The starting design is a 119-residue nanobody that sits against an acidic, largely helical face of the DUF7660 domain-containing protein from Polycladospora coralii.

Target sequence: MKLQEMVTSIQTKADFVAFVEALEDHLETDPKAWKHTSLDDYIEAIGDWVEDMEDTLPQEPTWQIVAKMLLAASQYE

Starting nanobody sequence: EVQLLESGGGLVQPGGSLRLSCAASGRTISDLSMAWFRQAPGKERELVSEIKRRGRIKYADSVKGRFTISRDNSKNTLYLQMNSLKPEDTAVYYCNARAAEEFGSTRYWGQGTLVTVSS

Residues are numbered sequentially along each chain, without an antibody numbering scheme. All structures and binding outcomes here are computational estimates, and none has been measured.

The nanobody's CDR2 loop presents Lys52, Arg53, Arg54 and Lys58 to an acidic strip on the target, made up of helical Glu44, Asp48, Glu51 and Asp52 and loop residue Glu54. In CDR3, Arg98 reaches target Asp48 and Tyr76, Glu102 pairs with target Lys68, and Phe103 lies against target Gln4, Lys68 and Leu71. CDR1 offers a hydrogen bond from Ser33 to target Asp52. Each mutant is compared with the parent sequence, the best design up to that point, and every substitution is in the nanobody.

The first mutant combines Arg98Ile, Glu102Gly and Ser105Gly in CDR3 and is computed to be strongly unfavorable. No reliable binding orientation emerges. In the parent, Arg98 forms a salt bridge to target Asp48 and a hydrogen bond to Tyr76, Glu102 pairs with target Lys68, and Ser105 rests on target Tyr76. The replacements cannot supply these charged interactions, although the loss cannot be assigned to any one of them.

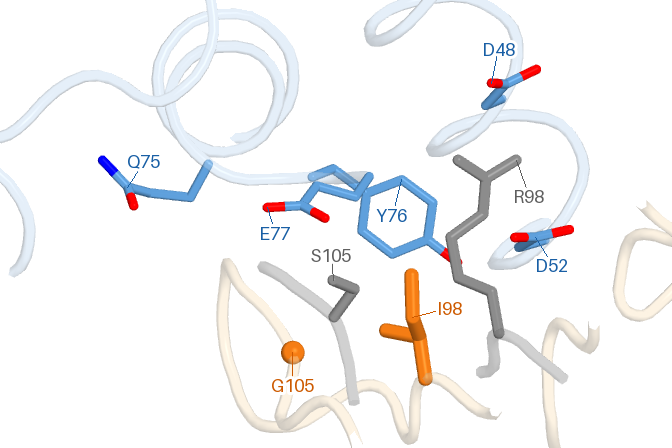
Arg98Ile and Ser105Gly near target Asp48, Asp52, Gln75, Tyr76 and Glu77, with old side chains in gray, new ones in orange and target residues in blue. Only one of the repeated predictions is pictured each time, with dashes for its possible hydrogen bonds; the text counts only contacts that most of the models share.

Lys52Met with Gly104Leu is also computed to be highly unfavorable, leaving the docking uncertain. Methionine has roughly the reach of lysine but lacks the charge that pairs CDR2 with target Glu44 and Asp48. Leucine adds bulk where CDR3 skims target Trp49, Ala72, Gln75 and Tyr76. Either change could be responsible.

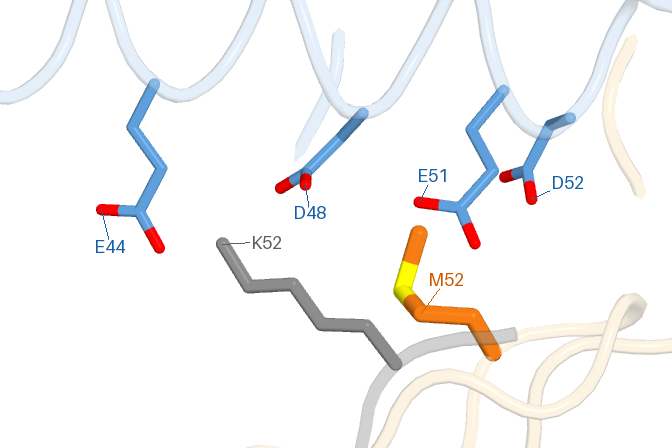
Lys52Met beside target Glu44, Asp48, Glu51 and Asp52.

On its own, Phe103Ile is computed to be unfavorable. The phenylalanine ring lies against target Gln4, Lys68 and Leu71, whereas isoleucine keeps Leu71 and shifts to Ala72 and Gln75. Both side chains are hydrophobic, so the result suggests that the reach and flat shape of the ring matter on this helical surface.

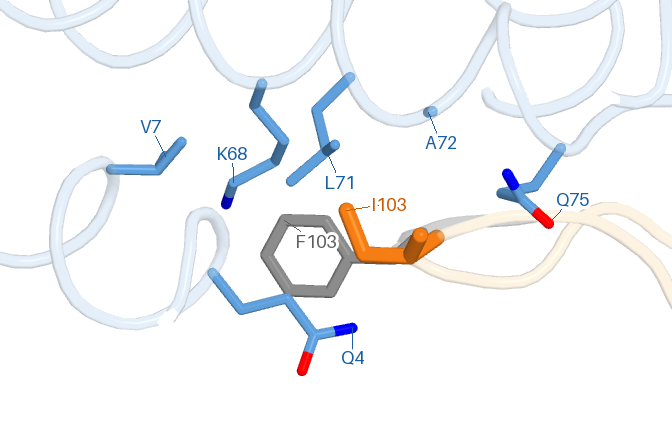
Phe103Ile among target Gln4, Val7, Lys68, Leu71, Ala72 and Gln75.

In CDR1, Leu32Gly is computed to be favorable, and this mutant becomes the parent sequence. Leucine has no consistent contact with the target, and glycine only grazes target Asp52. The hydrogen bonds from nanobody Ser33 and Arg53 to Asp52 actually disappear, so the contacts do not explain the gain. Removing the side chain may let the loop settle more comfortably.

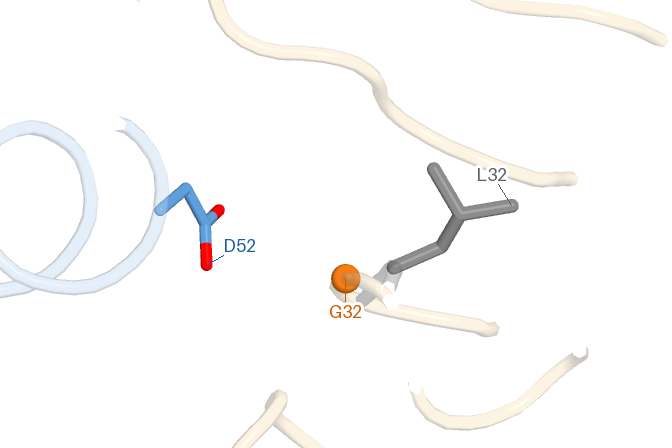
Leu32Gly next to target Asp52.

Ser30His, also in CDR1, is computed to be essentially neutral and is not kept. Neither serine nor histidine engages the target steadily in this setting. Nanobody Lys58 stops packing against target Glu44, with little apparent consequence.

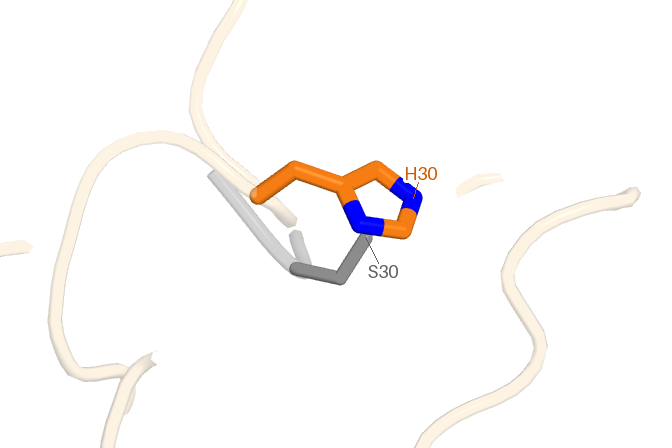
Ser30His, with no target residue near enough to be drawn.

Ser33Ala, Arg53Pro and Phe103Gly together are computed to be very unfavorable, and the complex can no longer be modelled with confidence. Ser33 of CDR1 only brushes target Asp52. Arg53, however, lies on target Glu51 and pairs with Glu54, and Phe103 covers target Gln4, Val7, Lys68 and Leu71. Proline removes a charge and constrains CDR2, while glycine removes the whole ring, so there are several plausible causes.

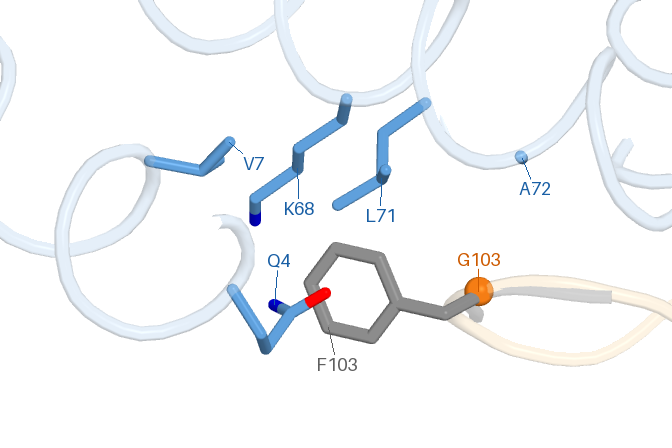
Phe103Gly opposite target Gln4, Val7, Lys68, Leu71 and Ala72.

For Arg98Phe with Ala100Leu, the computed effect is again strongly unfavorable, with no dependable placement on the target. Phenylalanine cannot reproduce the salt bridge from Arg98 to target Asp48. Ala100 already fits against target Asp52, Met53 and Tyr76, where leucine may be too large. This mutant does not separate lost charge from crowding.

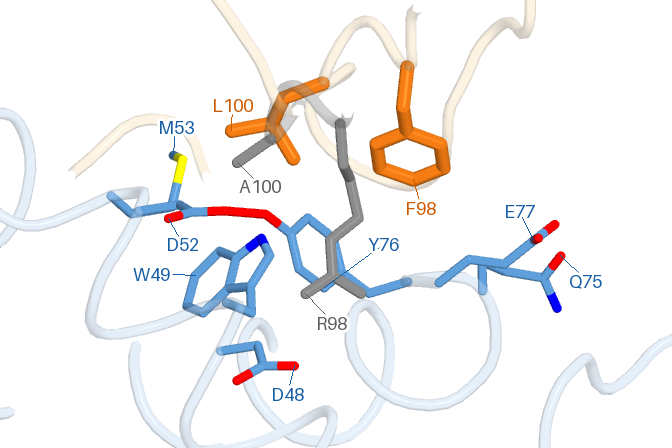
Arg98Phe and Ala100Leu near target Asp48, Trp49, Asp52, Met53 and Tyr76.

The CDR2 substitution Arg54Leu is computed to make little difference, and the parent stands. Leucine gives up the salt bridge to target Glu51 but preserves both the packing and the backbone hydrogen bond to that residue. The charge at this position therefore appears dispensable, even on an acidic surface.

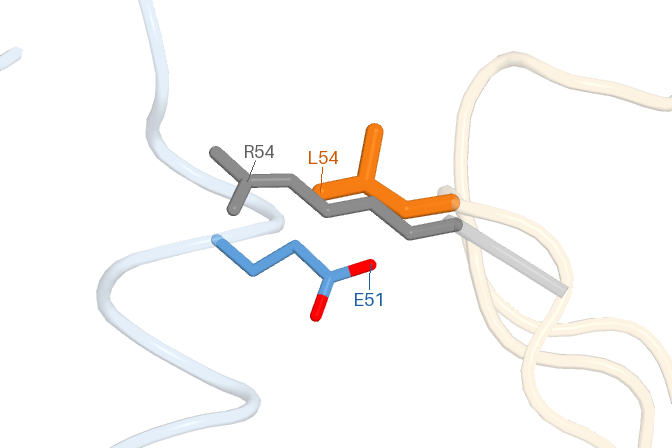
Arg54Leu beside target Glu51.

Ala99Val in CDR3 is computed to be about neutral and is not adopted here. Alanine and valine both make only glancing contact with target Tyr76, so the extra methyl groups add no evident packing.

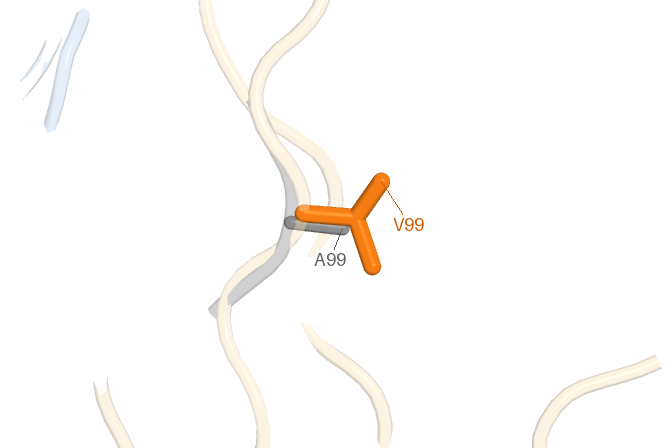
Ala99Val, with no target residue within drawing distance.

The combination of Ser30His, Asp31Leu and Ser105Gly is computed to be favorable and supplies the new parent sequence. His30 now rests on target Met53 and hydrogen bonds to Thr56, contacts it did not make when introduced alone. Leu31, like the aspartate before it, has no steady partner, but the change removes a negative charge from CDR1 near an acidic target. In CDR3, Gly105 gives up the serine's packing on target Tyr76, while neighboring Gly104 gains a backbone hydrogen bond to target Trp49. Nanobody Glu50 is also no longer close to the like charges of target Glu44 and Asp48, although Lys58 loses packing on Glu44. The gain belongs to the substitutions as a set.

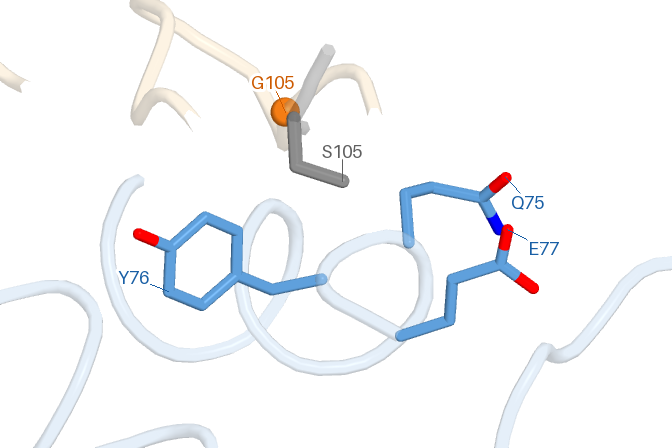
Ser105Gly near target Gln75, Tyr76 and Glu77.

A mutant carrying Arg53Lys, Arg56Val and Ala100Ile is computed to be markedly unfavorable. Lys53 touches target Glu54 but lacks the arginine's salt bridge and its packing on Glu51. Val56 just reaches target Glu51, where Arg56 had no stable contact. Ile100 keeps target Asp52 and Met53 but loses Tyr76. Elsewhere, His30 lets go of target Met53 and Thr56, and Lys52 loses target Glu44, despite a new backbone hydrogen bond between Gly105 and target Gln75. Such scattered changes suggest that the nanobody has shifted.

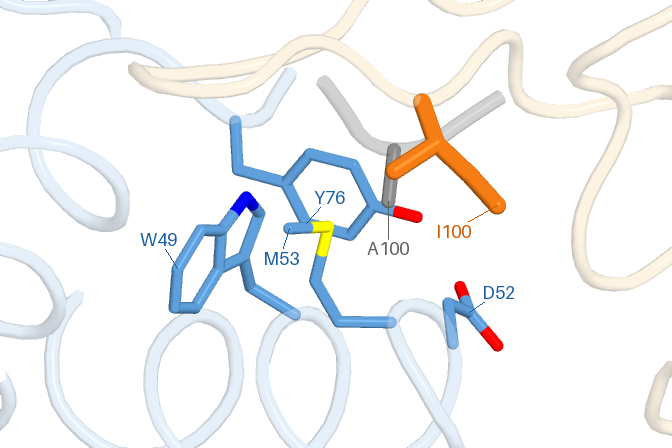
Ala100Ile among target Trp49, Asp52, Met53 and Tyr76.

With Ala99Lys, the computed outcome is practically unchanged, so the parent is retained. Lysine, like alanine, hardly reaches target Tyr76 and forms no salt bridge. Positive charge seems to offer little when it has no partner.

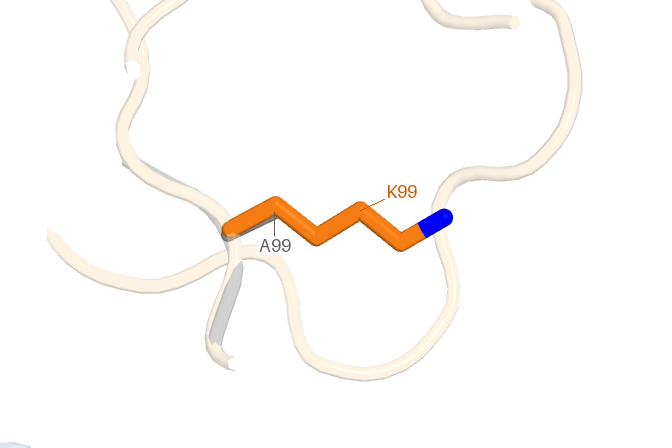
Ala99Lys, with no target residue close enough to appear.

Gly105Leu is computed to be unfavorable. Leucine packs against target Tyr76, which glycine only skims, and new salt bridges join nanobody Arg56 to target Glu44 and nanobody Arg98 to target Asp52. Yet Gly104 loses its backbone hydrogen bond to target Trp49, and His30 loses its packing on target Met53. A side chain here may disturb the seating of CDR3 by more than the added contacts repay.

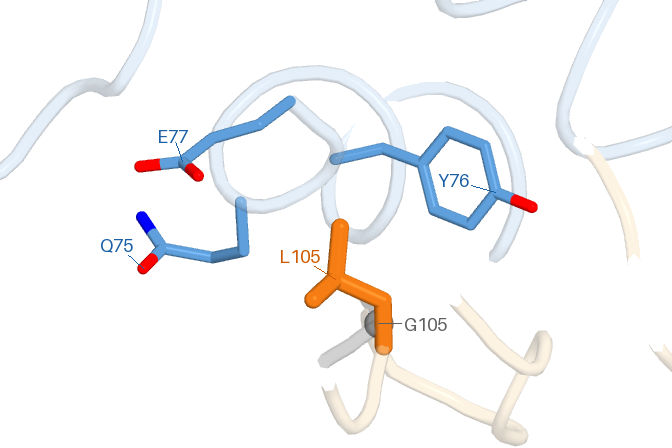
Gly105Leu against target Gln75, Tyr76 and Glu77.

At the adjacent position, Gly104Trp is computed to be severely unfavorable and yields no credible docked arrangement. Glycine brings the CDR3 backbone close enough to hydrogen bond with target Trp49, and an indole ring probably cannot fit there. Crowding would also be consistent with the earlier mutant containing Gly104Leu.

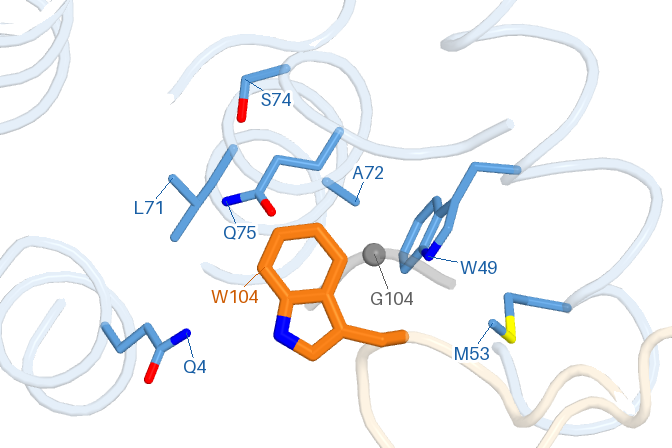
Gly104Trp surrounded by target Gln4, Trp49, Met53, Leu71, Ala72 and Gln75.

Together, His30Asn, Arg98Asp and Phe103Tyr are computed to be unfavorable. Asn30 stays on target Met53 but loses the hydrogen bond to Thr56. Asp98 still touches target Tyr76, but the reversed charge cannot pair with Asp48. Tyr103 retains the phenylalanine's packing partners, making it the least obvious culprit, though it is not tested alone. New salt bridges from nanobody Arg56 and Arg107 to target Glu44 and Glu77, respectively, do not compensate.

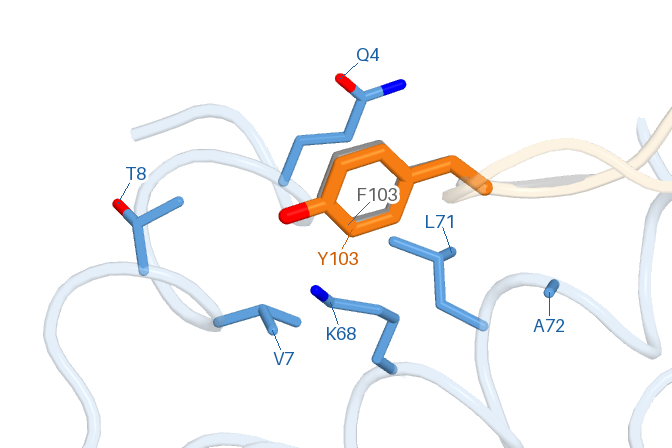
Phe103Tyr among target Gln4, Val7, Thr8, Lys68, Leu71 and Ala72.

Gly32Asp is computed to be strongly unfavorable. Where glycine lightly touches target Asp52 and Tyr76, aspartate presses a negative charge against Asp52. His30 loses target Met53 and Thr56, although Arg53 gains a hydrogen bond to the backbone of Asp52. Since leucine also fares less well than glycine, this position probably prefers little bulk, with charge repulsion as a further penalty.

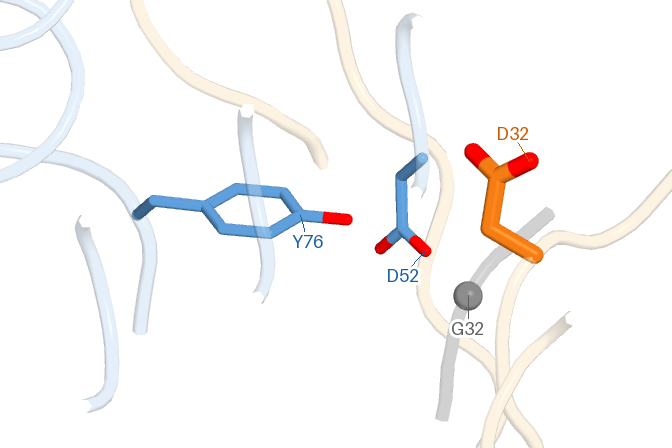
Gly32Asp near target Asp52 and Tyr76.

The single substitution Arg98Ala is computed to be unfavorable. Alanine keeps contact with target Tyr76 but loses the salt bridge to Asp48 and the packing on Glu77, and a new pairing of nanobody Arg56 with target Glu44 does not make up the difference. This isolates the contribution of Arg98 and suggests that its length and charge both suit the site, in keeping with the mutants containing isoleucine, phenylalanine or aspartate here.

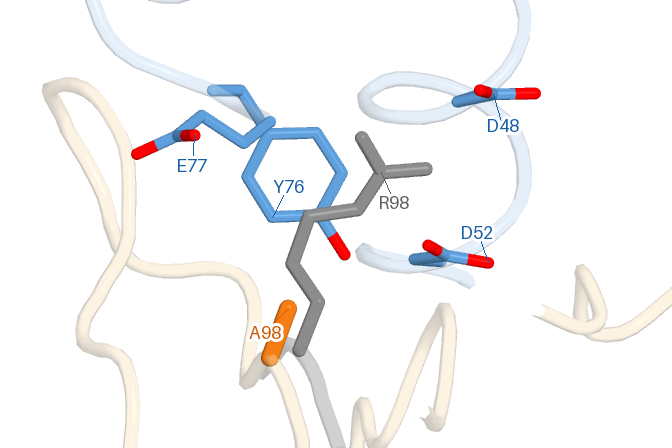
Arg98Ala near target Asp48, Asp52, Tyr76 and Glu77.

Pairing Arg54Lys with Ala99Val is computed to be favorable, and both are carried forward. Lys54 still packs on target Glu51 and has a backbone hydrogen bond to it in place of the parent's salt bridge. Val99 remains at the fringe of target Tyr76, while nanobody Arg53 gains packing on target Asp52. Ala99Val was neutral in an earlier parent, but Arg54Lys is never tested alone, and these small contact changes do not clearly explain the improvement.

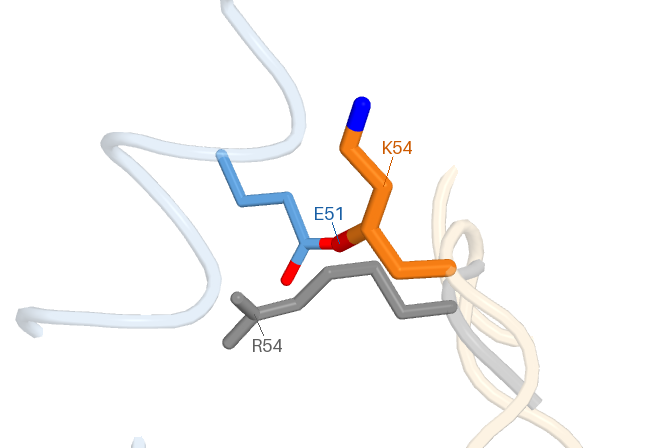
Arg54Lys beside target Glu51.

This mutant is the best design overall, with a confidently modelled interface, and it is computed to be far more favorable than the start. It carries Ser30His, Asp31Leu, Leu32Gly, Arg54Lys, Ala99Val and Ser105Gly.

Final nanobody sequence: EVQLLESGGGLVQPGGSLRLSCAASGRTIHLGSMAWFRQAPGKERELVSEIKRKGRIKYADSVKGRFTISRDNSKNTLYLQMNSLKPEDTAVYYCNARVAEEFGGTRYWGQGTLVTVSS

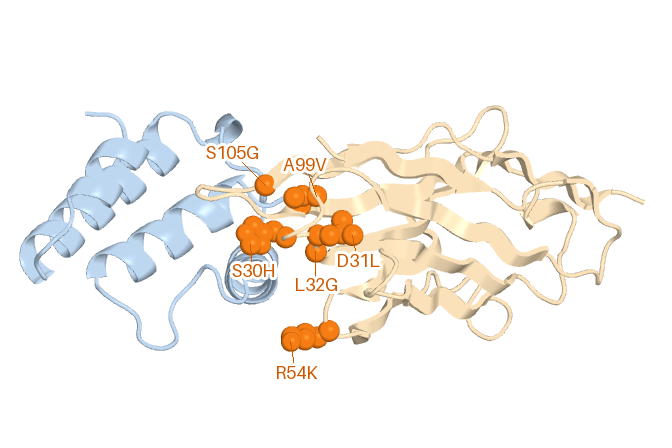
The whole final complex, with the target in pale blue, the nanobody in pale orange and side chains that differ from the start as orange spheres.

The predictions favor a binder that meets this target's acidic strip with well-placed positive charges. In the final design, Lys52 pairs with target Glu44 and Asp48, Lys58 with Glu44, Arg56 and Arg98 with Asp48, and Arg53 with Glu54. Arg98 has the most direct support, whereas charge appears optional at nanobody positions 54 and 99. An aromatic ring is favored at position 103, spanning target Gln4, Val7, Lys68 and Leu71, with Glu102 alongside to pair with Lys68. His30 extends the interface to target Met53 and Thr56, though its contacts depend on the surrounding sequence.

The predictions also favor small residues where the loops approach closely: glycine at nanobody positions 32, 104 and 105 and, on less direct evidence, alanine at 100. These probably let CDR1 settle beside target Asp52 and the CDR3 backbone reach target Trp49. The changes to avoid are bulk at these tight positions, negative charge facing target Asp52, and removal of the Arg98 side chain or the ring at position 103.